The starting design is a nanobody, a single antibody domain, set against a largely helical site on a MurR/RpiR family transcriptional regulator from Enterococcus.

Target sequence: MLFLTYDPQLNPTELEIYKYISHNIEKVPYMTIRELADEIHFSKTAIWRFCQKFECEGYTDFKFKLKNYLSERKKNSPTKIFR

Starting nanobody: EVQLVESGGGLVQPGGSLRLSCAASGSILSVEIMAWYRQAPGKGRELVAGIDDDGGTDYADSVKGRFTISRDNAKNTLYLQMNSLRPEDTAVYYCAFDVRIDSGGNFKTYWGQGTLVTVSS

Backbone model:
């Protein structure tokens, strides 16, 4: 996974969420869960469950970790991965 | 500090019903997501059902058609109606609330202590 420390098995809904985030990785950290849910046409609960599967407490925690990943990627070689 | 308390667990025969409740106390701005998880002995915690503040729901496949999640936003209370219970539903049930913690759009997930549901003949 582009920004994950492991490769969990994703169902079709989770894969759609992952694909959107991966293609919009610099935008997502500045979106609310409502904005993201509206954009990808899934419930806020589905997004929150997605975050829990990737060992984040929720969407706010997920955004924080994503911001850290992007910040480290810009400063360092691209070998750093989201943790 | 926000505290969540589950209630309504107990011993029930297969095919029976139970209604779980989860009430929040403390100063709460808003709650975006409320969910039920469960954990059977020796197993990991799994999602049972979730509901957002717009009424959007998500259910585990194993409970669809048997369990109904609902919430009362005025009371910050979450419910789970469990019908047609099976021995496989035996677990400690936990509620979780994703609660707004500031004006900057940050949320934190709080967990209850759990309520035991035992389905046995």
């Amino acid at each position: 996974m582009l920004f994950l420390t492991y490769d969990p098995q994703l169902n079709p809904t989770e894969l759609e969420i992952y694909k959107y985030i991966s293609h919009n990785i610099e935008k997502v950290p500045y979106m609310t869960i409502r904005e993201l849910a509206d954009e990808i046409h899934f419930s806020k609960t589905a997004i929150w469950r997605f975050c829990q599967k990737f060992e984040c407490e929720g969407y706010t925690d997920f955004k924080f970790k994503l911001k850290n990943y992007l910040s480290e990627r810009k400063k360092n070689s691209p070998t750093k991965i989201f943790r | 500090e926000v505290q969540l308390v589950e209630s309504g667990g107990g011993l029930v025969q297969p095919g029976g019903s139970l209604r779980l409740s989860c009430a929040a106390s403390g100063s709460i701005l808003s709650v975006e997501i409320m969910a039920w998880y469960r954990q059977a002995p020796g197993k990991g915690r799994e999602l049972v059902a979730g509901i957002d503040d717009d009424g959007g729901t998500d259910y585990a496949d194993s409970v669809k058609g048997r369990f109904t999640i609902s919430r009362d936003n005025a009371k910050n209370t979450l419910y789970l109606q469990m019908n047609s219970l099976r021995p496989e539903d035996t677990a400690v049930y936990y509620c979780a609330f994703d609660v707004r913690i500031d004006s900057g759009g940050n949320f934190k997930t709080y967990w209850g202590q759990g309520t035991l549901v035992t389905v046995s003949s």

Residues are numbered sequentially along each chain, without an antibody numbering scheme. None of these binders has been made or tested, and all structures and binding effects are predictions.

The binder gathers I33 and A35 from CDR1, Y37 from the framework, and A96, D98 and T109 from CDR3 around the target's W48. Its acidic residues E32, D53, D54 and D58 form salt bridges in the region of the target's R34, K44 and R49, while CDR3 reaches a target loop at E57 and the helix at T60. Each round mutates the best design so far, called the reference, and is judged against it.

Round 1 combines E32L in CDR1 with D98L and F107Y in CDR3, and the way I read the prediction, this is a loss for binding. The variant has no reliable docked position. The mutations remove the charge that paired with the target's K44 and put a hydrocarbon side chain in place of the aspartate beside its W48, but this round alone cannot separate their effects.

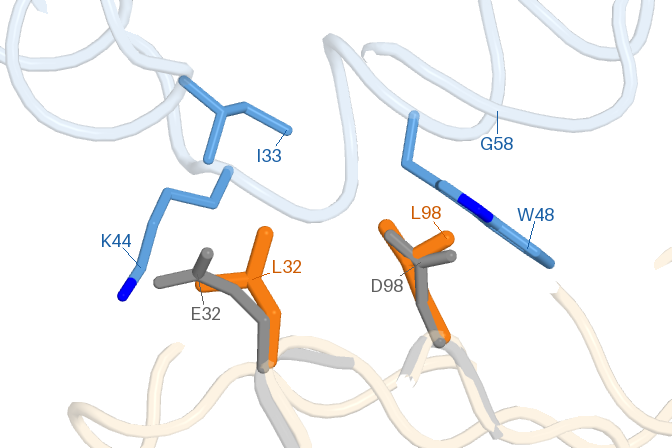
E32L and D98L, laid onto the earlier design's pose near the target's I33, K44, W48 and G58, with old side chains gray, new ones orange and target residues blue. In every panel, a dashed line is a polar contact in that particular model; the discussion ignores those that don't recur across predictions.

Carrying N106T in CDR3, the binder of round 2 forms a predicted interaction that roughly matches the reference's. The asparagine rested against the target's T60. Threonine gives up that contact, while the binder's Y37 gains one with the target's Q52. The asparagine seems dispensable, and the reference stays.

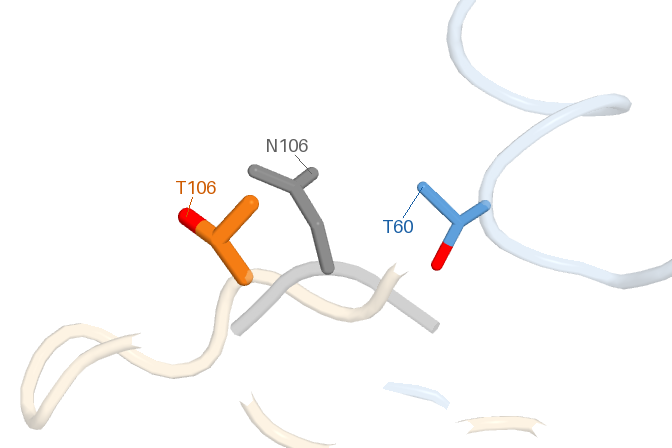
N106T beside the target's T60.

Round 3 brings E32L, V99I and F107Y, which make for a far better predicted binder. L32 loses the salt bridge but still lies against the target's I33 and K44, where leucine suits the hydrocarbon parts of both side chains. In CDR3, position 99 makes no lasting contact either way, Y107 keeps the backbone hydrogen bond to the target's T60, and T109 now also leans on the target's E57.

No single mutation can take the credit, and all three are carried forward. Since E32L and F107Y also appeared in round 1, D98L becomes the main suspect for that loss.

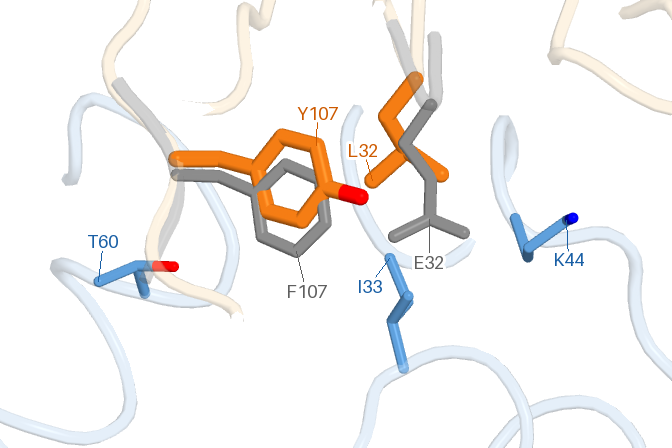
E32L and F107Y with the target's I33, K44 and T60.

In round 4, consider D98M, which is predicted to worsen binding greatly. The aspartate sat against the target's W48, and with methionine the binder cannot be placed with any certainty. Methionine often pairs well with aromatic rings, so the result suggests that this position needs something a greasy side chain does not supply.

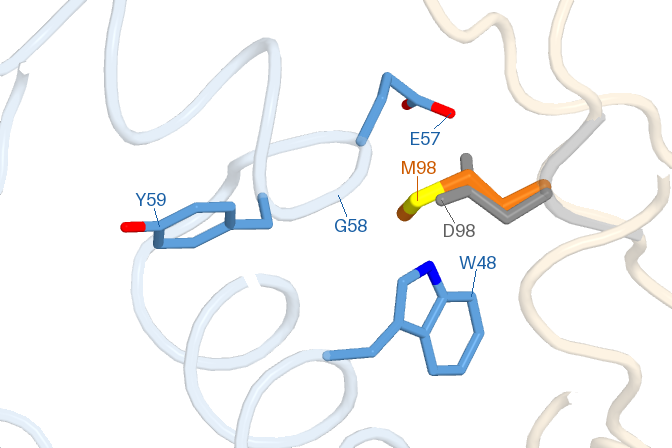
D98M, laid onto the earlier design's pose, with the target's W48, E57, G58 and Y59.

As I see it, D98Y in round 5 is a predicted gain for binding. Tyrosine keeps the contact with the target's W48, extends to its G58 and Y59, and hydrogen-bonds to the backbone of its Y59 and T60. A ring tipped with a hydroxyl plausibly suits a spot where nonpolar surface borders exposed backbone.

Elsewhere, the binder's Y37 gains a hydrogen bond to the target's Q52, and its D52 a salt bridge to K44. The binder's D58 trades its salt bridge with R49 for a hydrogen bond to the target's S43. This design becomes the reference.

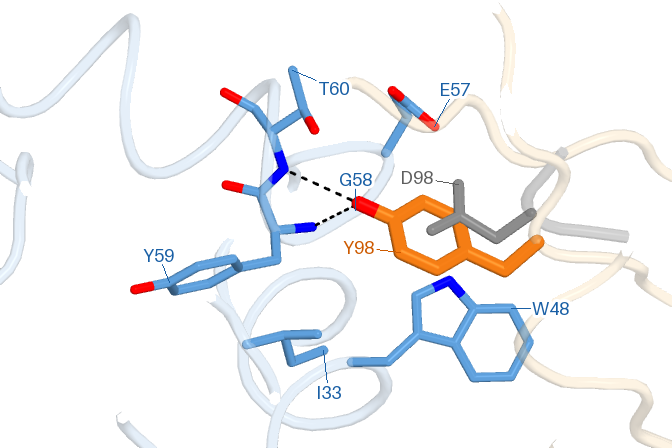
D98Y among the target's I33, W48, E57, G58, Y59 and T60.

With D58S in CDR2, round 6 gives a modelled interaction much weaker than the reference's. The aspartate hydrogen-bonded to the target's S43 and rested on its T45, and the serine variant finds no dependable pose. Serine can form hydrogen bonds too, so the missing ingredient may be reach or negative charge.

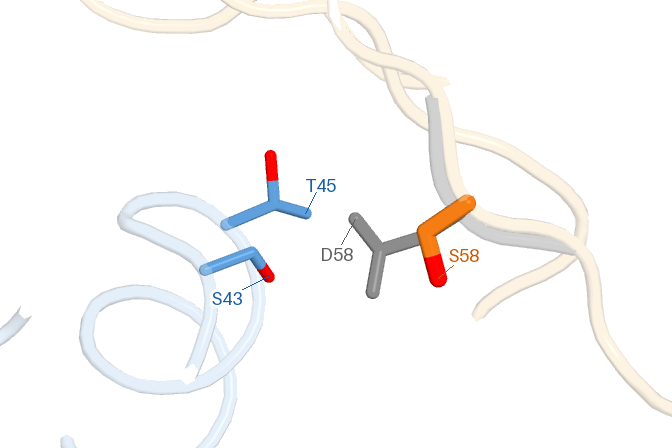
D58S, laid onto the earlier design's pose, near the target's S43 and T45.

Round 7 changes CDR2 with I51L, D53E and D54G, making for a far worse predicted binder. Position 51 only grazes the target's T45, before and after. In the reference, the binder's D53 and D54 each pair with the target's R34 and K44. Now E53 reaches only R34, G54 holds nothing, and the binder's T109 loses hydrogen bonds to the target's E57. Thinning the charge pairing is a likely cause, though the mutations are not tested separately.

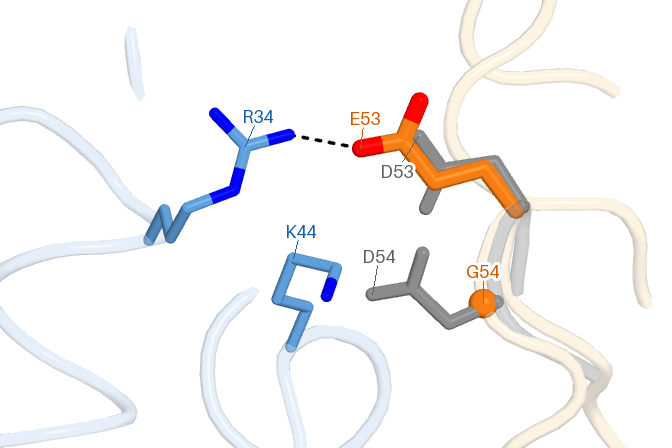
D53E and D54G facing the target's R34 and K44.

Round 8 takes up the binder's I33Y, which is expected to weaken binding sharply. The isoleucine nestled against the target's K44, T45 and W48, and with tyrosine no convincing complex emerges. A long, rigid ring may simply not fit that space.

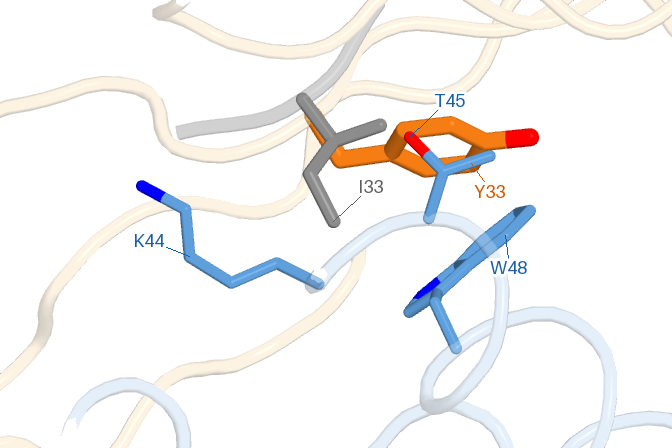
The binder's I33Y with the target's K44, T45 and W48.

To my eye, the binder's I33S in round 9 is a large predicted loss. Here too the pose is uncertain. Serine is small and polar, and would cover little of the target's K44, T45 and W48. Together with round 8, this suggests that the site selects for both shape and nonpolar character.

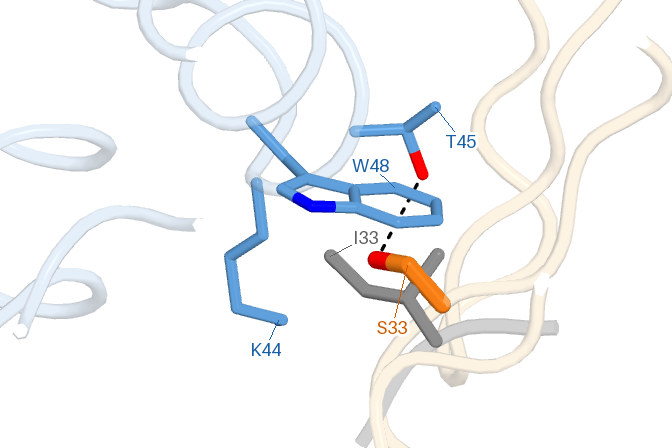
The binder's I33S with the target's K44, T45 and W48.

Carrying D54L, A96G and Y107V, the binder of round 10 is predicted to interact far more weakly than the reference. The mutations remove a charged partner of the target's R34 and K44, a methyl group beside its W48, and the ring of the residue whose backbone bonds to its T60. The variant has no trustworthy pose, and any of these changes could be responsible.

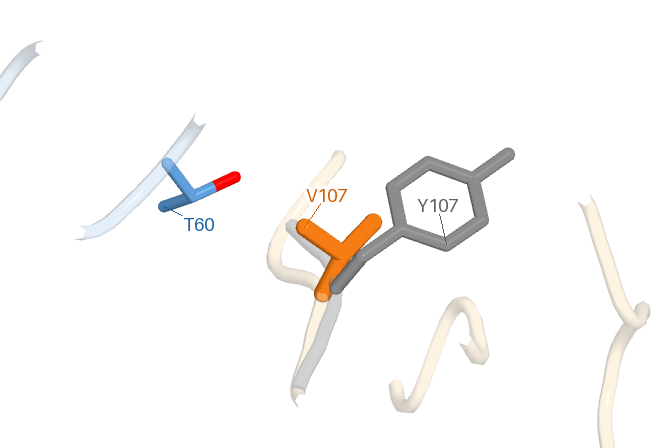
Y107V near the target's T60.

Against the target, D58E in round 11 makes for an essentially unchanged binder in the prediction. The longer glutamate keeps the contact with the target's T45 and swaps the hydrogen bond to its S43 for a salt bridge to its R49. Compare serine in round 6: position 58 appears to want an acid, with some freedom over its partner. The reference keeps aspartate.

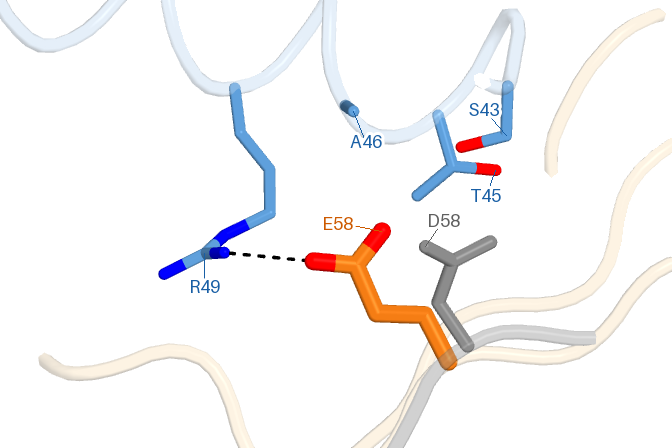
D58E among the target's S43, T45, A46 and R49.

For round 12, consider Y98F, G105Q and Y107F in CDR3, which together worsen predicted binding greatly. No clear binding position survives. F98 lacks the hydroxyl that lets tyrosine bond to the backbone of the target's Y59 and T60, and Q105 adds bulk where glycine just brushed T60. F107 restores a starting residue that already made the backbone bond to T60. The change at 98 is a reasonable suspect, but it is not isolated.

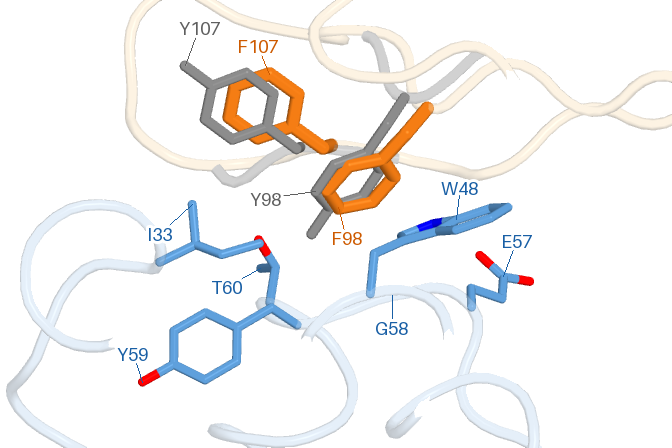
Y98F and Y107F with the target's I33, W48, E57, G58, Y59 and T60.

The way I see it, G56V in round 13 is a gain in predicted binding. This CDR2 glycine had no regular contact with the target, and valine only skims its S43, which hardly explains the improvement. Valine might stiffen the loop that carries the binder's acidic residues, but that is conjecture. G56V joins the reference.

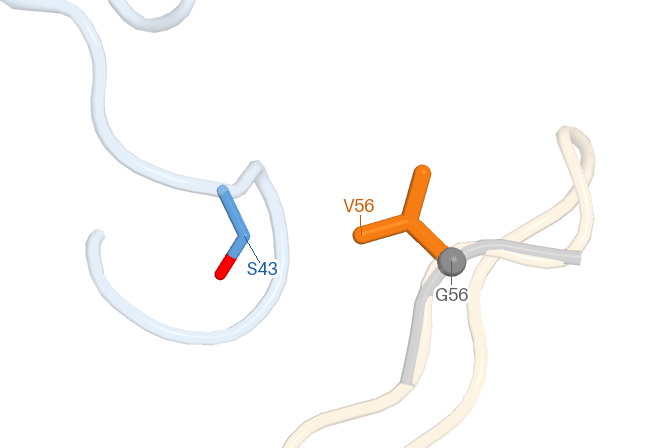
G56V near the target's S43.

With G50S, I51R and Y98F, round 14 yields a computed interaction far weaker than the reference's. The model cannot settle on a pose. The CDR2 positions 50 and 51 were only just in reach of the target's T45, and arginine brings a positive charge toward an already basic site. Position 98 again loses its hydroxyl. Phenylalanine there has now accompanied two large losses, each time alongside other mutations.

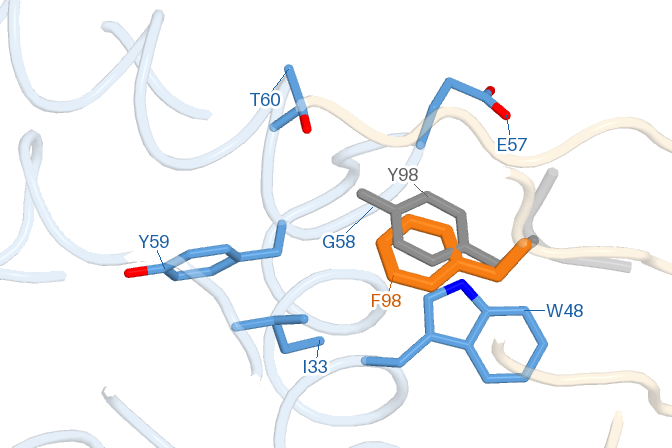
Y98F with the target's I33, W48, E57, G58, Y59 and T60.

In round 15, Y98D, G104Y and G105D make for a binder predicted to be about as good as the reference. Aspartate at 98 keeps only the contact with the target's W48, and the binder's T109 loses a hydrogen bond to the target's E57. Y104 finds no steady partner, while D105 lightly touches the target's T32 and T60. Might the mutations at 104 and 105 be compensating for the lost tyrosine?

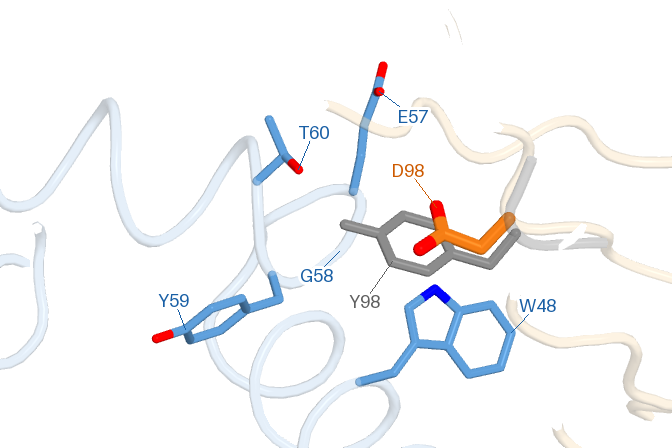
Y98D beside the target's W48, E57, G58, Y59 and T60.

Round 16 considers Y98D alone, which tends to leave predicted binding where it was, so those other mutations are not needed to hold the level. Position 98 again retains only its contact with the target's W48. The binder's D52 loses its salt bridge to K44 and its T109 a hydrogen bond to E57, while its K108 gains a salt bridge to the target's E57.

That new pairing may offset the losses, but the contacts do not fully explain why reversing round 5 costs so little. The reference has since acquired V56, so the tyrosine's advantage may depend on context. Y98 stays.

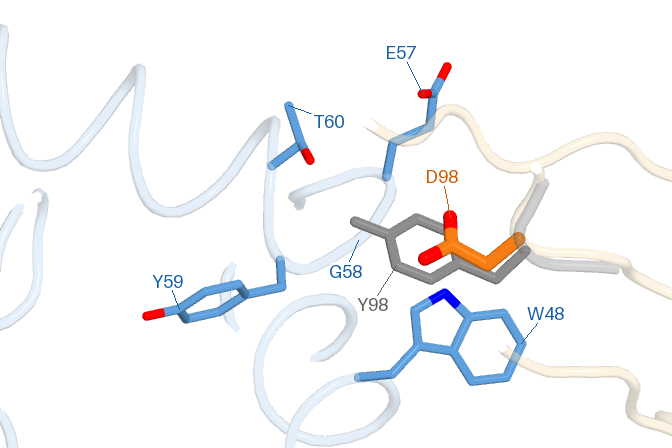
Y98D with the target's W48, E57, G58, Y59 and T60.

I read S103D in round 17 as a non-event for predicted binding. Neither side chain at this CDR3 position makes sustained contact with the target, so the added charge presumably faces solvent. It is not carried forward.

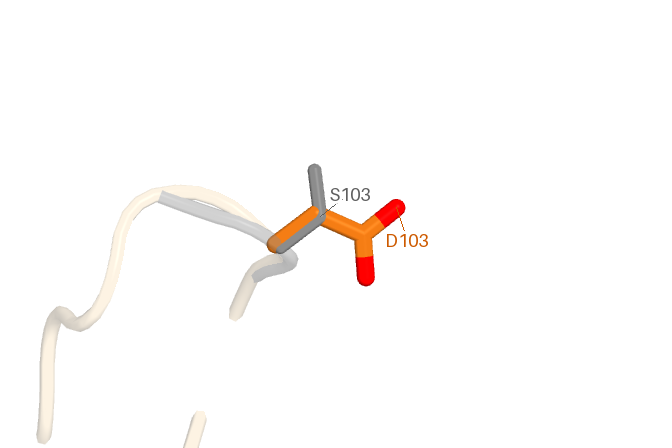
S103D, with no target residue close enough to be drawn.

Carrying I33H, the binder of round 18 is expected to interact much more weakly than the reference. Histidine puts a flat, polar ring where isoleucine fitted against the target's K44, T45 and W48, and the binder loses its defined pose. As with tyrosine and serine, the likely problem is the loss of a compact, nonpolar fit.

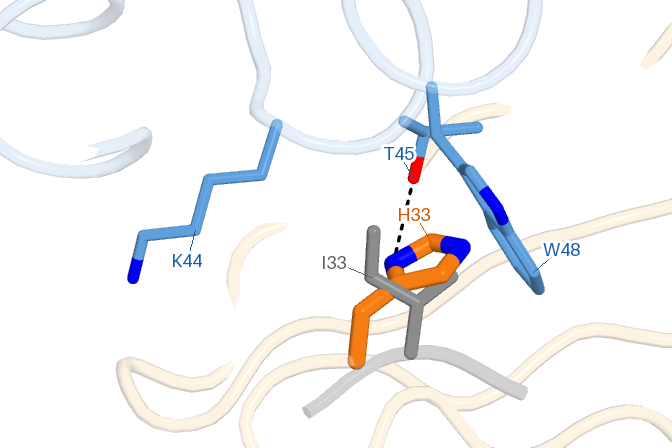
The binder's I33H with the target's K44, T45 and W48.

The best design overall is the one from round 13, carrying E32L, G56V, D98Y, V99I and F107Y. It is predicted to bind far better than the start, and its interface is modelled with confidence.

Final nanobody: EVQLVESGGGLVQPGGSLRLSCAASGSILSVLIMAWYRQAPGKGRELVAGIDDDGVTDYADSVKGRFTISRDNAKNTLYLQMNSLRPEDTAVYYCAFYIRIDSGGNYKTYWGQGTLVTVSS

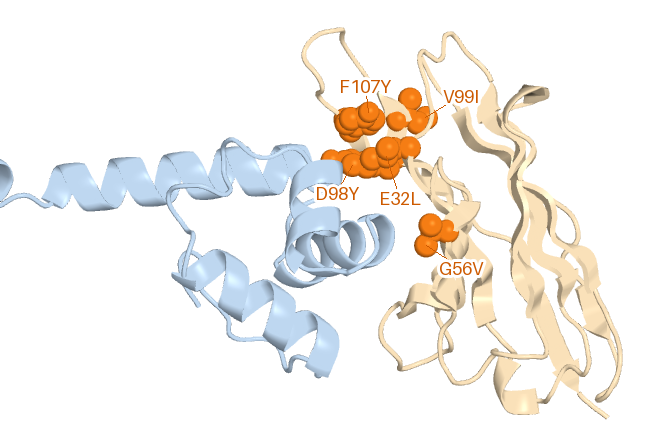
The whole final complex, with the target pale blue, the binder pale orange and the side chains that differ from the start as orange spheres.

What does this target want from a binder? The predictions favor close packing around its W48, supplied by the binder's I33, A35, Y37, A96, Y98 and T109. Binder position 33 should stay isoleucine, since the rings and the small polar residue tried there all bring large predicted losses. Position 98 favors a side chain that can hydrogen-bond: tyrosine reaches the backbone of the target's Y59 and T60, and aspartate does about as well in the final background. Avoid methionine there, and treat leucine and phenylalanine as suspect, though they were only tried in combinations.

Facing the target's R34 and K44, the predictions favor keeping the binder's acidic D52, D53 and D54. Position 58 takes aspartate or glutamate, for the target's S43 or R49, but not serine. Valine is preferred to glycine at 56, and L32, I99 and Y107 are supported as a set. The binder's Y107 and T109 hold the hydrogen bonds to the target's T60 and E57, while the changes tried at 103 to 106 offer no predicted gain.